# Side-chain swaps in a minibinder against a Dyadobacter ferric uptake regulator family protein

The target is a ferric uptake regulator family protein from Dyadobacter.

Target sequence: MSIEEQILLYFDENNLRRSSKKILVAKYLTAYQTEVAAETLWIMIRQKRMNISIASVYQALKWLVDLGYATKILKGRKTLYQIKETTPLSN

Starting binder sequence: NNLSEEEIELLALIFRSATSFGLAVLEANKGEDVEYEELFMQVIELVEGILEQYEEQTGEELSEEVIDYADDVIDLAMEVAERRFEEQNQ

Co-folded model of the target and the binder:
Amino acid sequence: MSIEEQILLYFDENNLRRSSKKILVAKYLTAYQTEVAAETLWIMIRQKRMNISIASVYQALKWLVDLGYATKILKGRKTLYQIKETTPLSN
Amino acid sequence: NNLSEEEIELLALIFRSATSFGLAVLEANKGEDVEYEELFMQVIELVEGILEQYEEQTGEELSEEVIDYADDVIDLAMEVAERRFEEQNQ
């Protein structure tokens, strides 16, 4: 099950409205395959003409880390994010 | 699309609160080795609290559209706060 499918299932199972921006951020983070800064991810999304605020990117990344879909990595003074190969919601 | 008068007032409150708090956070961390993202997240947390309090007091769940506008307002508020901080610290 892809991370996008897991997120959609999470929204349905918890009776939460789907957040297109959270799904979008998760999609781009997964495609990056390595750790990436929030601002870099934000620039990549905007290059595809997707209107997204950096506040939304920060919120989505925090949400992904809190749910265990992503890892927050501190390299010196830089915060980087990376999608996990295995999530806690997978069997 | 069309925001209610109440929703517009909420966004205006968010803008003023986020700008003032953002400036306060920048000033409190002047000359310190604190990552900008962490300072920005403090403002985001403030706004999340405002939105949560609004939902509790009104009994209404805010739409994704209103939440998206609030995020845009945070971006603008932080830009304004940074400009004011730079002007005050020259």
């Amino acid at each position: 099950m892809s991370i996008e499918e897991q997120i959609l299932l999470y929204f349905d199972e918890n009776n939460l409205r789907r957040s297109s921006k959270k799904i979008l951020v998760a999609k781009y983070l997964t495609a990056y395959q390595t750790e990436v800064a929030a601002e870099t991810l934000w620039i990549m999304i905007r290059q595809k003409r997707m209107n997204i605020s950096i506040a939304s990117v920060y919120q989505a990344l925090k949400w992904l880390v809190d749910l265990g879909y992503a890892t927050k990595i501190l390299k010196g003074r830089k915060t980087l994010y990376q999608i996990k190969e295995t999530t806690p919601l997978s069997n | 699309n069309n925001l209610s008068e109440e929703e517009i007032e909420l966004l205006a409150l968010i803008f003023r609160s986020a700008t003032s708090f953002g400036l306060a956070v920048l000033e409190a961390n002047k000359g310190e080795d604190v990552e900008y993202e962490e300072l920005f997240m403090q403002v985001i947390e403030l706004v999340e609290g405002i939105l949560e309090q609004y939902e509790e007091q009104t009994g209404e769940e805010l739409s994704e559209e209103v939440i998206d506008y609030a995020d845009d307002v945070i971006d603008l508020a932080m830009e304004v706060a940074e400009r004011r901080f730079e002007e005050q610290n020259q």

All structures and binding changes described here are computational predictions, not laboratory measurements.

## 1. E61Q

The first design swaps glutamate for glutamine at binder loop position 61, where E61 packs against the target's R17 and forms a salt bridge with it. The predicted effect of E61Q on binding is an improvement. Q61 still lies against R17 and now hydrogen bonds to it, which suggests that a neutral polar group of the same reach serves well without the charge. The swap is carried forward into the best design so far.

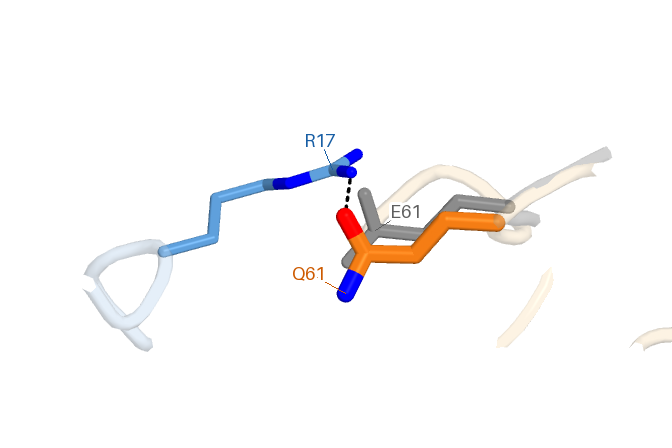
E61Q beside the target's R17, with the old side chain in gray, the new one in orange and target residues in blue. Each close-up shows one of several predicted models, with close polar atoms joined by dashes; only those that persist from model to model count as bonds in the text.

## 2. E48W

E48, in the binder's second helix, only grazes the target's Q59. Given E48W, the model would expect greatly diminished binding. No reliable pose emerges, so the cause is uncertain, but a bulky indole may not fit this polar margin. E48 stays.

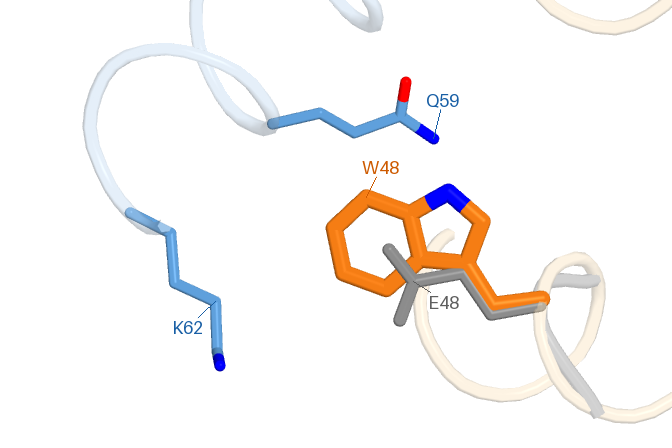
E48W laid onto the earlier design's pose, near the target's Q59 and K62.

## 3. I44M

The binder's I44, also in helix 2, rests on the target's A55, Y58 and Q59. Swapping in methionine is predicted to leave a much weaker binder, and the complex cannot be modelled with confidence. Both residues are hydrophobic, so the compact, branched shape of isoleucine probably matters. The swap is dropped.

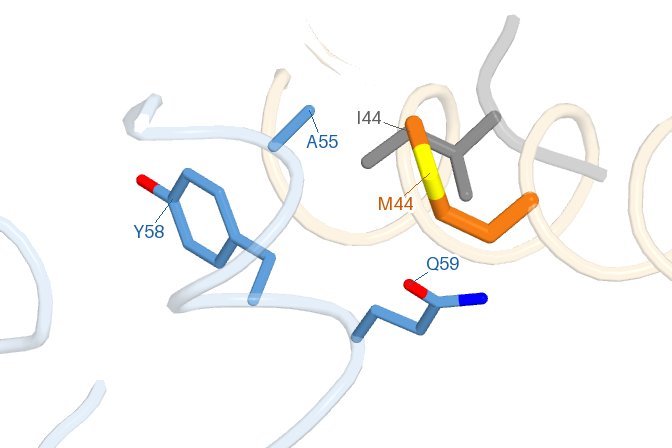
I44M with the target's A55, Y58 and Q59.

## 4. I44H

This design puts histidine in place of the same isoleucine, against the target's A55, Y58 and Q59. The computed result of I44H is a large impairment, again without a dependable pose. A flat, polar ring, like a flexible methionine, presumably cannot reproduce the fit of I44, which is retained.

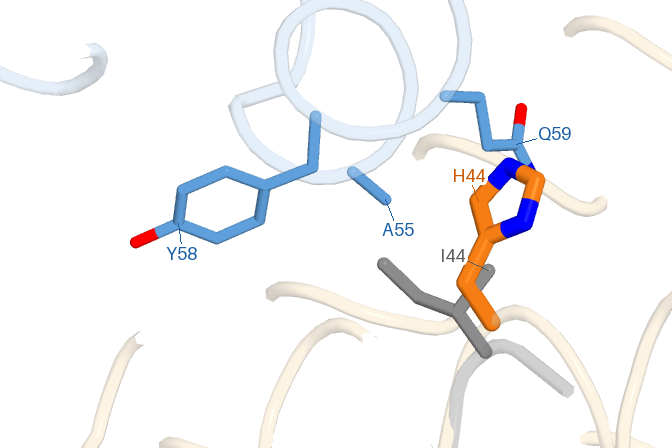
I44H laid onto the earlier design's pose, with the target's A55, Y58 and Q59.

## 5. D33Q

D33 sits in a binder loop, where it contacts the target's R77 and forms a salt bridge with it. With D33Q, the model expects essentially unaltered binding. Q33 only brushes R77, so this ion pair seems to contribute little, perhaps because water competes for it. The best design so far keeps D33.

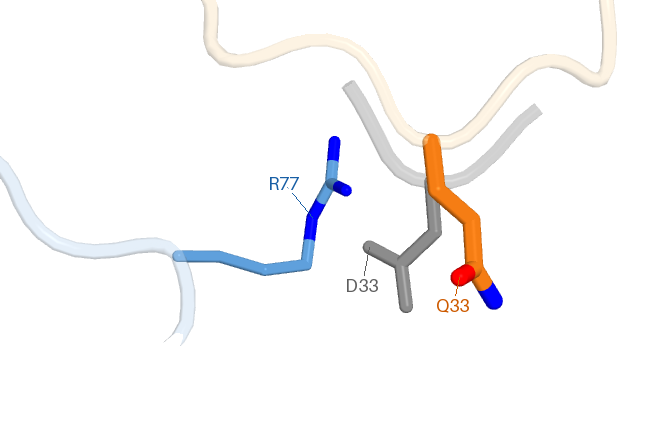
D33Q next to the target's R77.

## 6. F40L

In helix 2, the ring of the binder's F40 lies against the target's I54, A55 and Y58. Swapping in leucine is expected to weaken binding considerably. L40 still meets Y58 but loses I54 and A55, suggesting that the smaller side chain leaves part of this nonpolar patch uncovered. F40 stays.

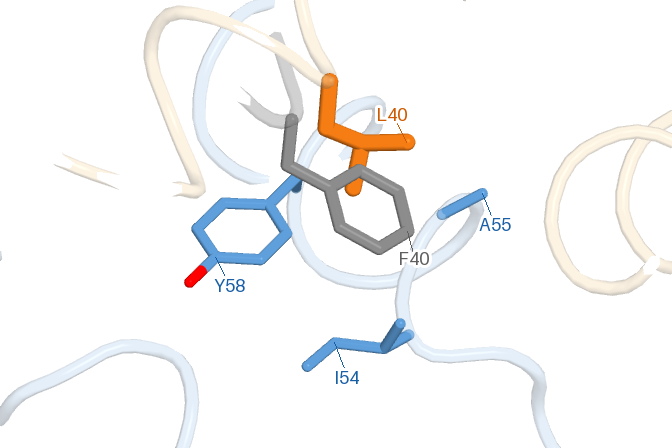
F40L with the target's I54, A55 and Y58.

## 7. E64R

E64, in the binder's third helix, hydrogen bonds to both the backbone and the side chain of the target's S20. E64R brings a large predicted impairment, and the binder finds no convincing placement. Arginine cannot accept hydrogen bonds as a carboxylate does, and its charge is probably unwelcome near the target's R17, R18 and K21. The swap is discarded.

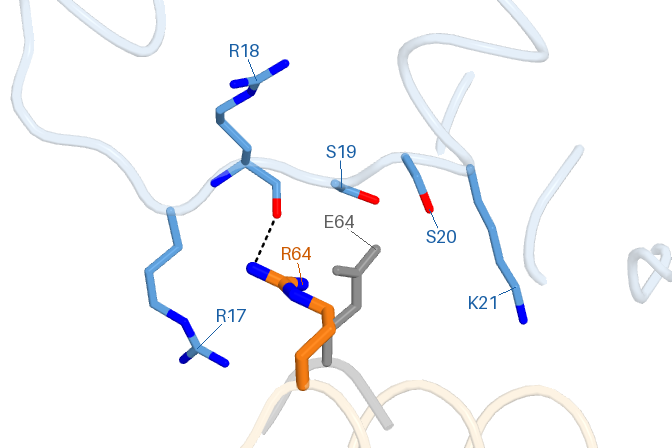
E64R beside the target's R17, R18, S19, S20 and K21.

## 8. M41W

The binder's M41 packs from helix 2 against the target's Y58 and K62. Given M41W, the model would expect binding to stay about the same. W41 preserves those contacts and also reaches the target's Q59. The site appears to have room for a large hydrophobic group without rewarding the extra surface, and M41 remains.

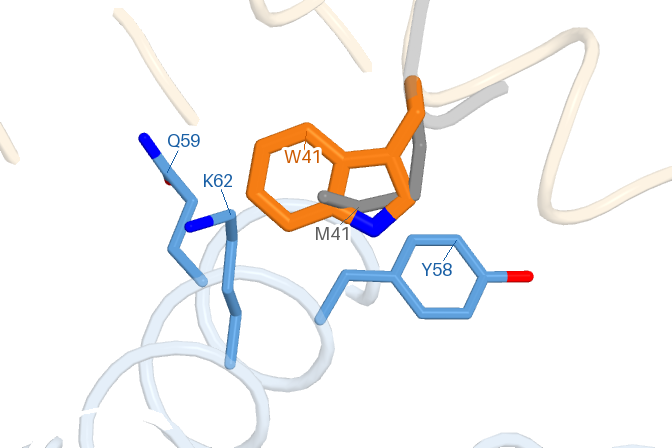
M41W with the target's Y58, Q59 and K62.

## 9. E37T

The binder's E37, in helix 2, lies against the target's Y58 and Y81 and hydrogen bonds to Y81, while sitting near the like charge of the target's E39. Swapping in threonine is predicted to give a far weaker binder, with no trustworthy pose. Threonine is probably too short to reach Y81, a loss that would outweigh any relief from repulsion. E37 is kept.

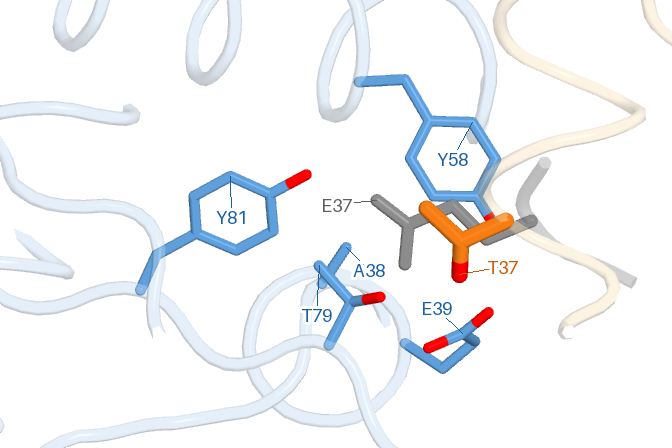
E37T among the target's A38, E39, Y58, T79 and Y81.

## 10. F40R

This design replaces the binder's F40, which covers the target's I54, A55 and Y58, with arginine. The modelled effect is a severe impairment, and the binding arrangement becomes uncertain. Burying a charge on this patch is likely to be costly. Together with F40L, the result suggests a need for a broad nonpolar face, so F40 stays.

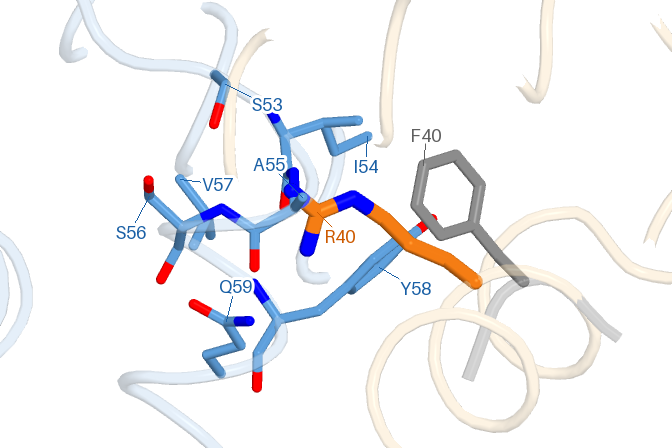
F40R laid onto the earlier design's pose, beside target residues S53 through Q59.

## 11. Q61D

The binder's Q61, introduced in the first design, packs along the target's R17 and hydrogen bonds to it. Given Q61D, the model would expect diminished binding. D61 makes only glancing contact with R17, despite its complementary charge. Across glutamate, glutamine and aspartate, reach seems to count for more than charge, and Q61 is retained.

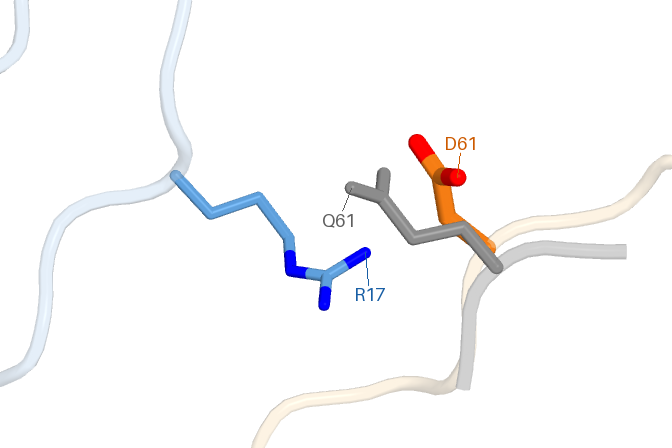
Q61D next to the target's R17.

## 12. M41N

Here asparagine replaces the binder's M41, which contacts the target's Y58 and K62. The swap is expected to leave a much weaker binder, and no pose is well supported. Since tryptophan is tolerated, the likely problem is that a short, polar side chain cannot cover the tyrosine ring and the lysine's aliphatic stem. M41 stays.

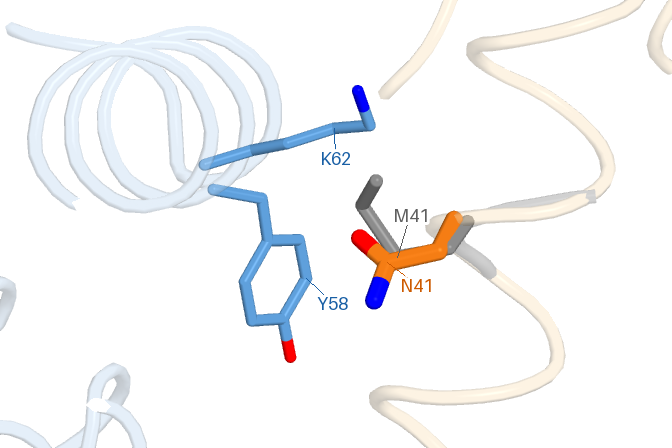
M41N laid onto the earlier design's pose, with the target's Y58 and K62.

## 13. Y36H

The binder's Y36, in helix 2, makes only slight contact with the target's E39. In the prediction, Y36H is a probable wash. H36 skims the target's Y58 instead, and neither ring engages closely, which would explain the indifference. The best design so far is unchanged.

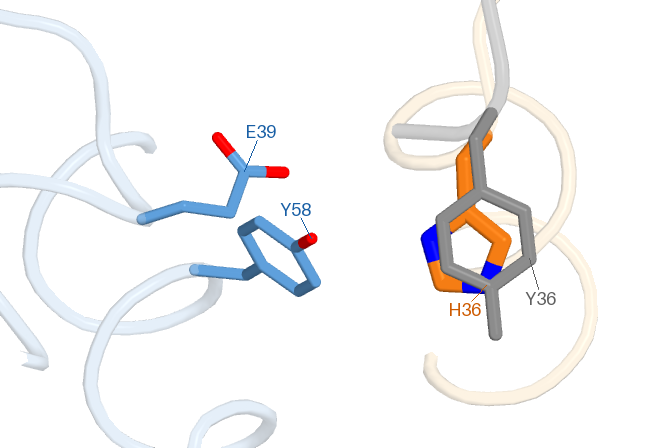
Y36H near the target's E39 and Y58.

## 14. D75Y

From helix 3, the binder's D75 contacts the target's S53 and I54 and hydrogen bonds to the backbone of I54 and A55. With D75Y, the model expects sharply diminished binding and offers no reliable pose. Aspartate is well suited to capping the free backbone NH groups at the start of a helix, a role that tyrosine is probably too large to fill. D75 is kept.

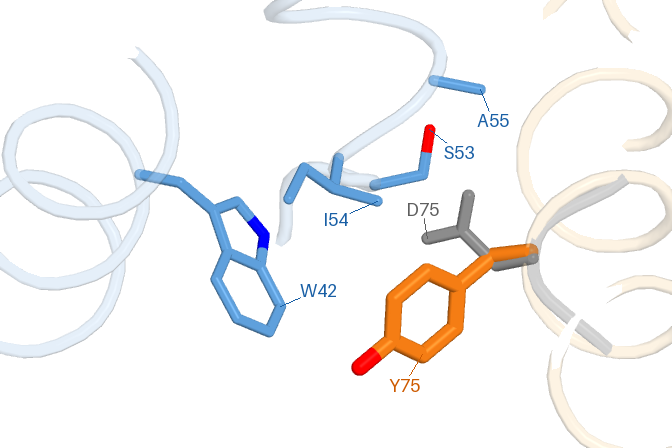
D75Y laid onto the earlier design's pose, with the target's W42, S53, I54 and A55.

## 15. D75F

This design puts phenylalanine in place of the binder's D75, the residue that touches the target's S53 and bonds to the backbone of I54 and A55. Swapping it in is predicted to weaken binding greatly, again leaving the pose unresolved. With or without a hydroxyl, an aromatic ring appears unable to replace the small carboxylate, and the swap is dropped.

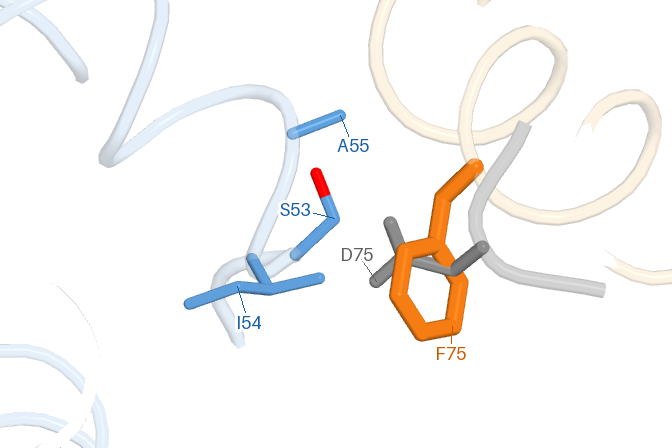
D75F with the target's S53, I54 and A55.

## 16. E35D

In the best design so far, the binder's loop residue E35 lightly touches the target's R77. The computed effect of E35D is an impairment. D35 holds no steady contact with the target, and the binder's D33 also loses its packing against R77. The shorter side chain may shift the loop and so disturb its neighbor, although the loss of such marginal contacts is an incomplete explanation. E35 stays.

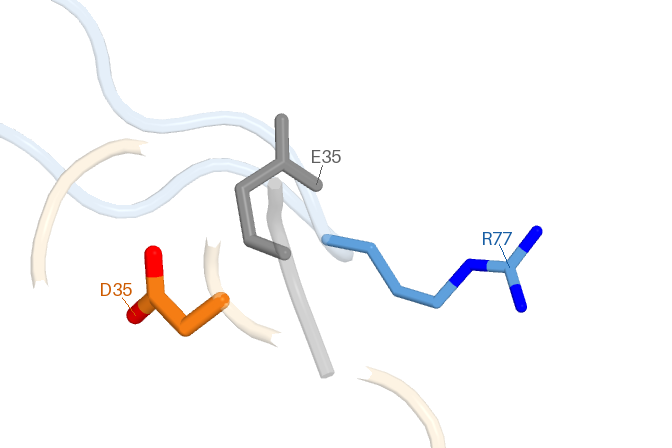
E35D near the target's R77.

## 17. D71N

The binder's D71, in helix 3, packs against the target's S56 and hydrogen bonds to it. Given D71N, the model would expect greatly improved binding. N71 keeps the bond to S56, adds one to the target's Q59 and rests on A55, while the binder's E64 gains packing against the target's S20.

An amide can both donate and accept hydrogen bonds, and it costs less to bury than a carboxylate, which may suit these uncharged partners. The contacts alone do not explain the gain, since D71 makes similar ones in the starting model. The swap is carried forward.

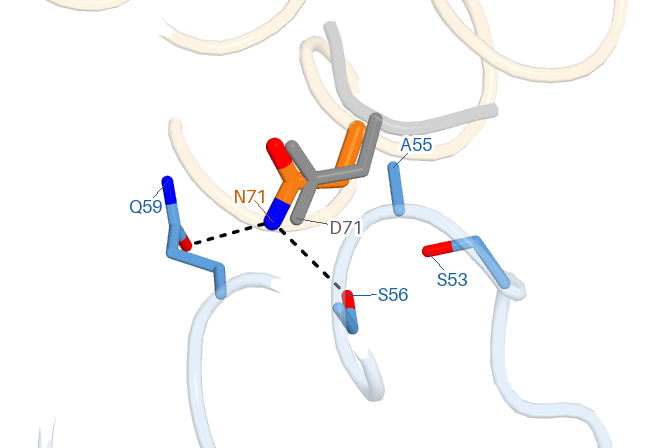
D71N with the target's S53, A55, S56 and Q59.

## The resulting design and the target's preferences

The best design overall combines E61Q and D71N. Its interface is modelled with confidence, and it is predicted to bind far better than the starting design.

Final binder sequence: NNLSEEEIELLALIFRSATSFGLAVLEANKGEDVEYEELFMQVIELVEGILEQYEEQTGEQLSEEVIDYANDVIDLAMEVAERRFEEQNQ

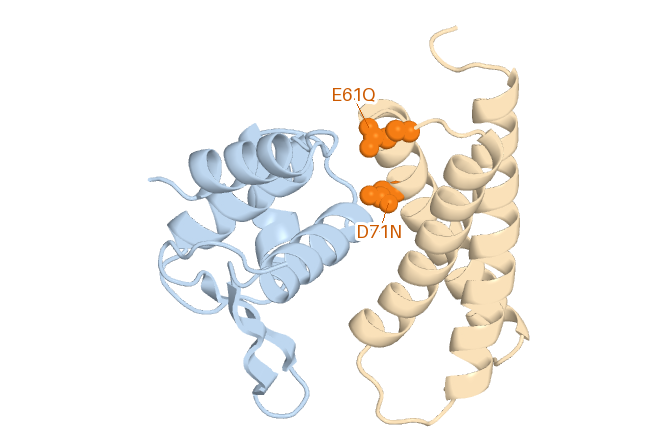
The final complex, with the target in pale blue, the binder in pale orange and the side chains that differ from the start as orange spheres.

The predictions favor a closely fitted hydrophobic center on the target's I54, A55 and Y58. On the binder, this means a broad aromatic ring at position 40, branched isoleucine at 44 and a sizeable hydrophobic residue, methionine or tryptophan, at 41.

Around that center, they favor specific hydrogen bonding. The binder's D75 meets the target backbone at I54 and A55, E64 engages S20, and E37 reaches Y81. Neutral amides are preferred to the original acids at binder position 71, facing the target's S56 and Q59, and at 61, facing R17. Glutamate remains the better option tested at 35, and also at 48, where it bonds to the target's Q59 in the final model. Binder positions 33 and 36 each tolerate the one alternative tried.

The swaps to avoid, according to the model, are shorter side chains at binder positions 35, 37, 40, 41 and 61, methionine or histidine at 44, large aromatics at 48 and 75, and arginine at 40 or 64.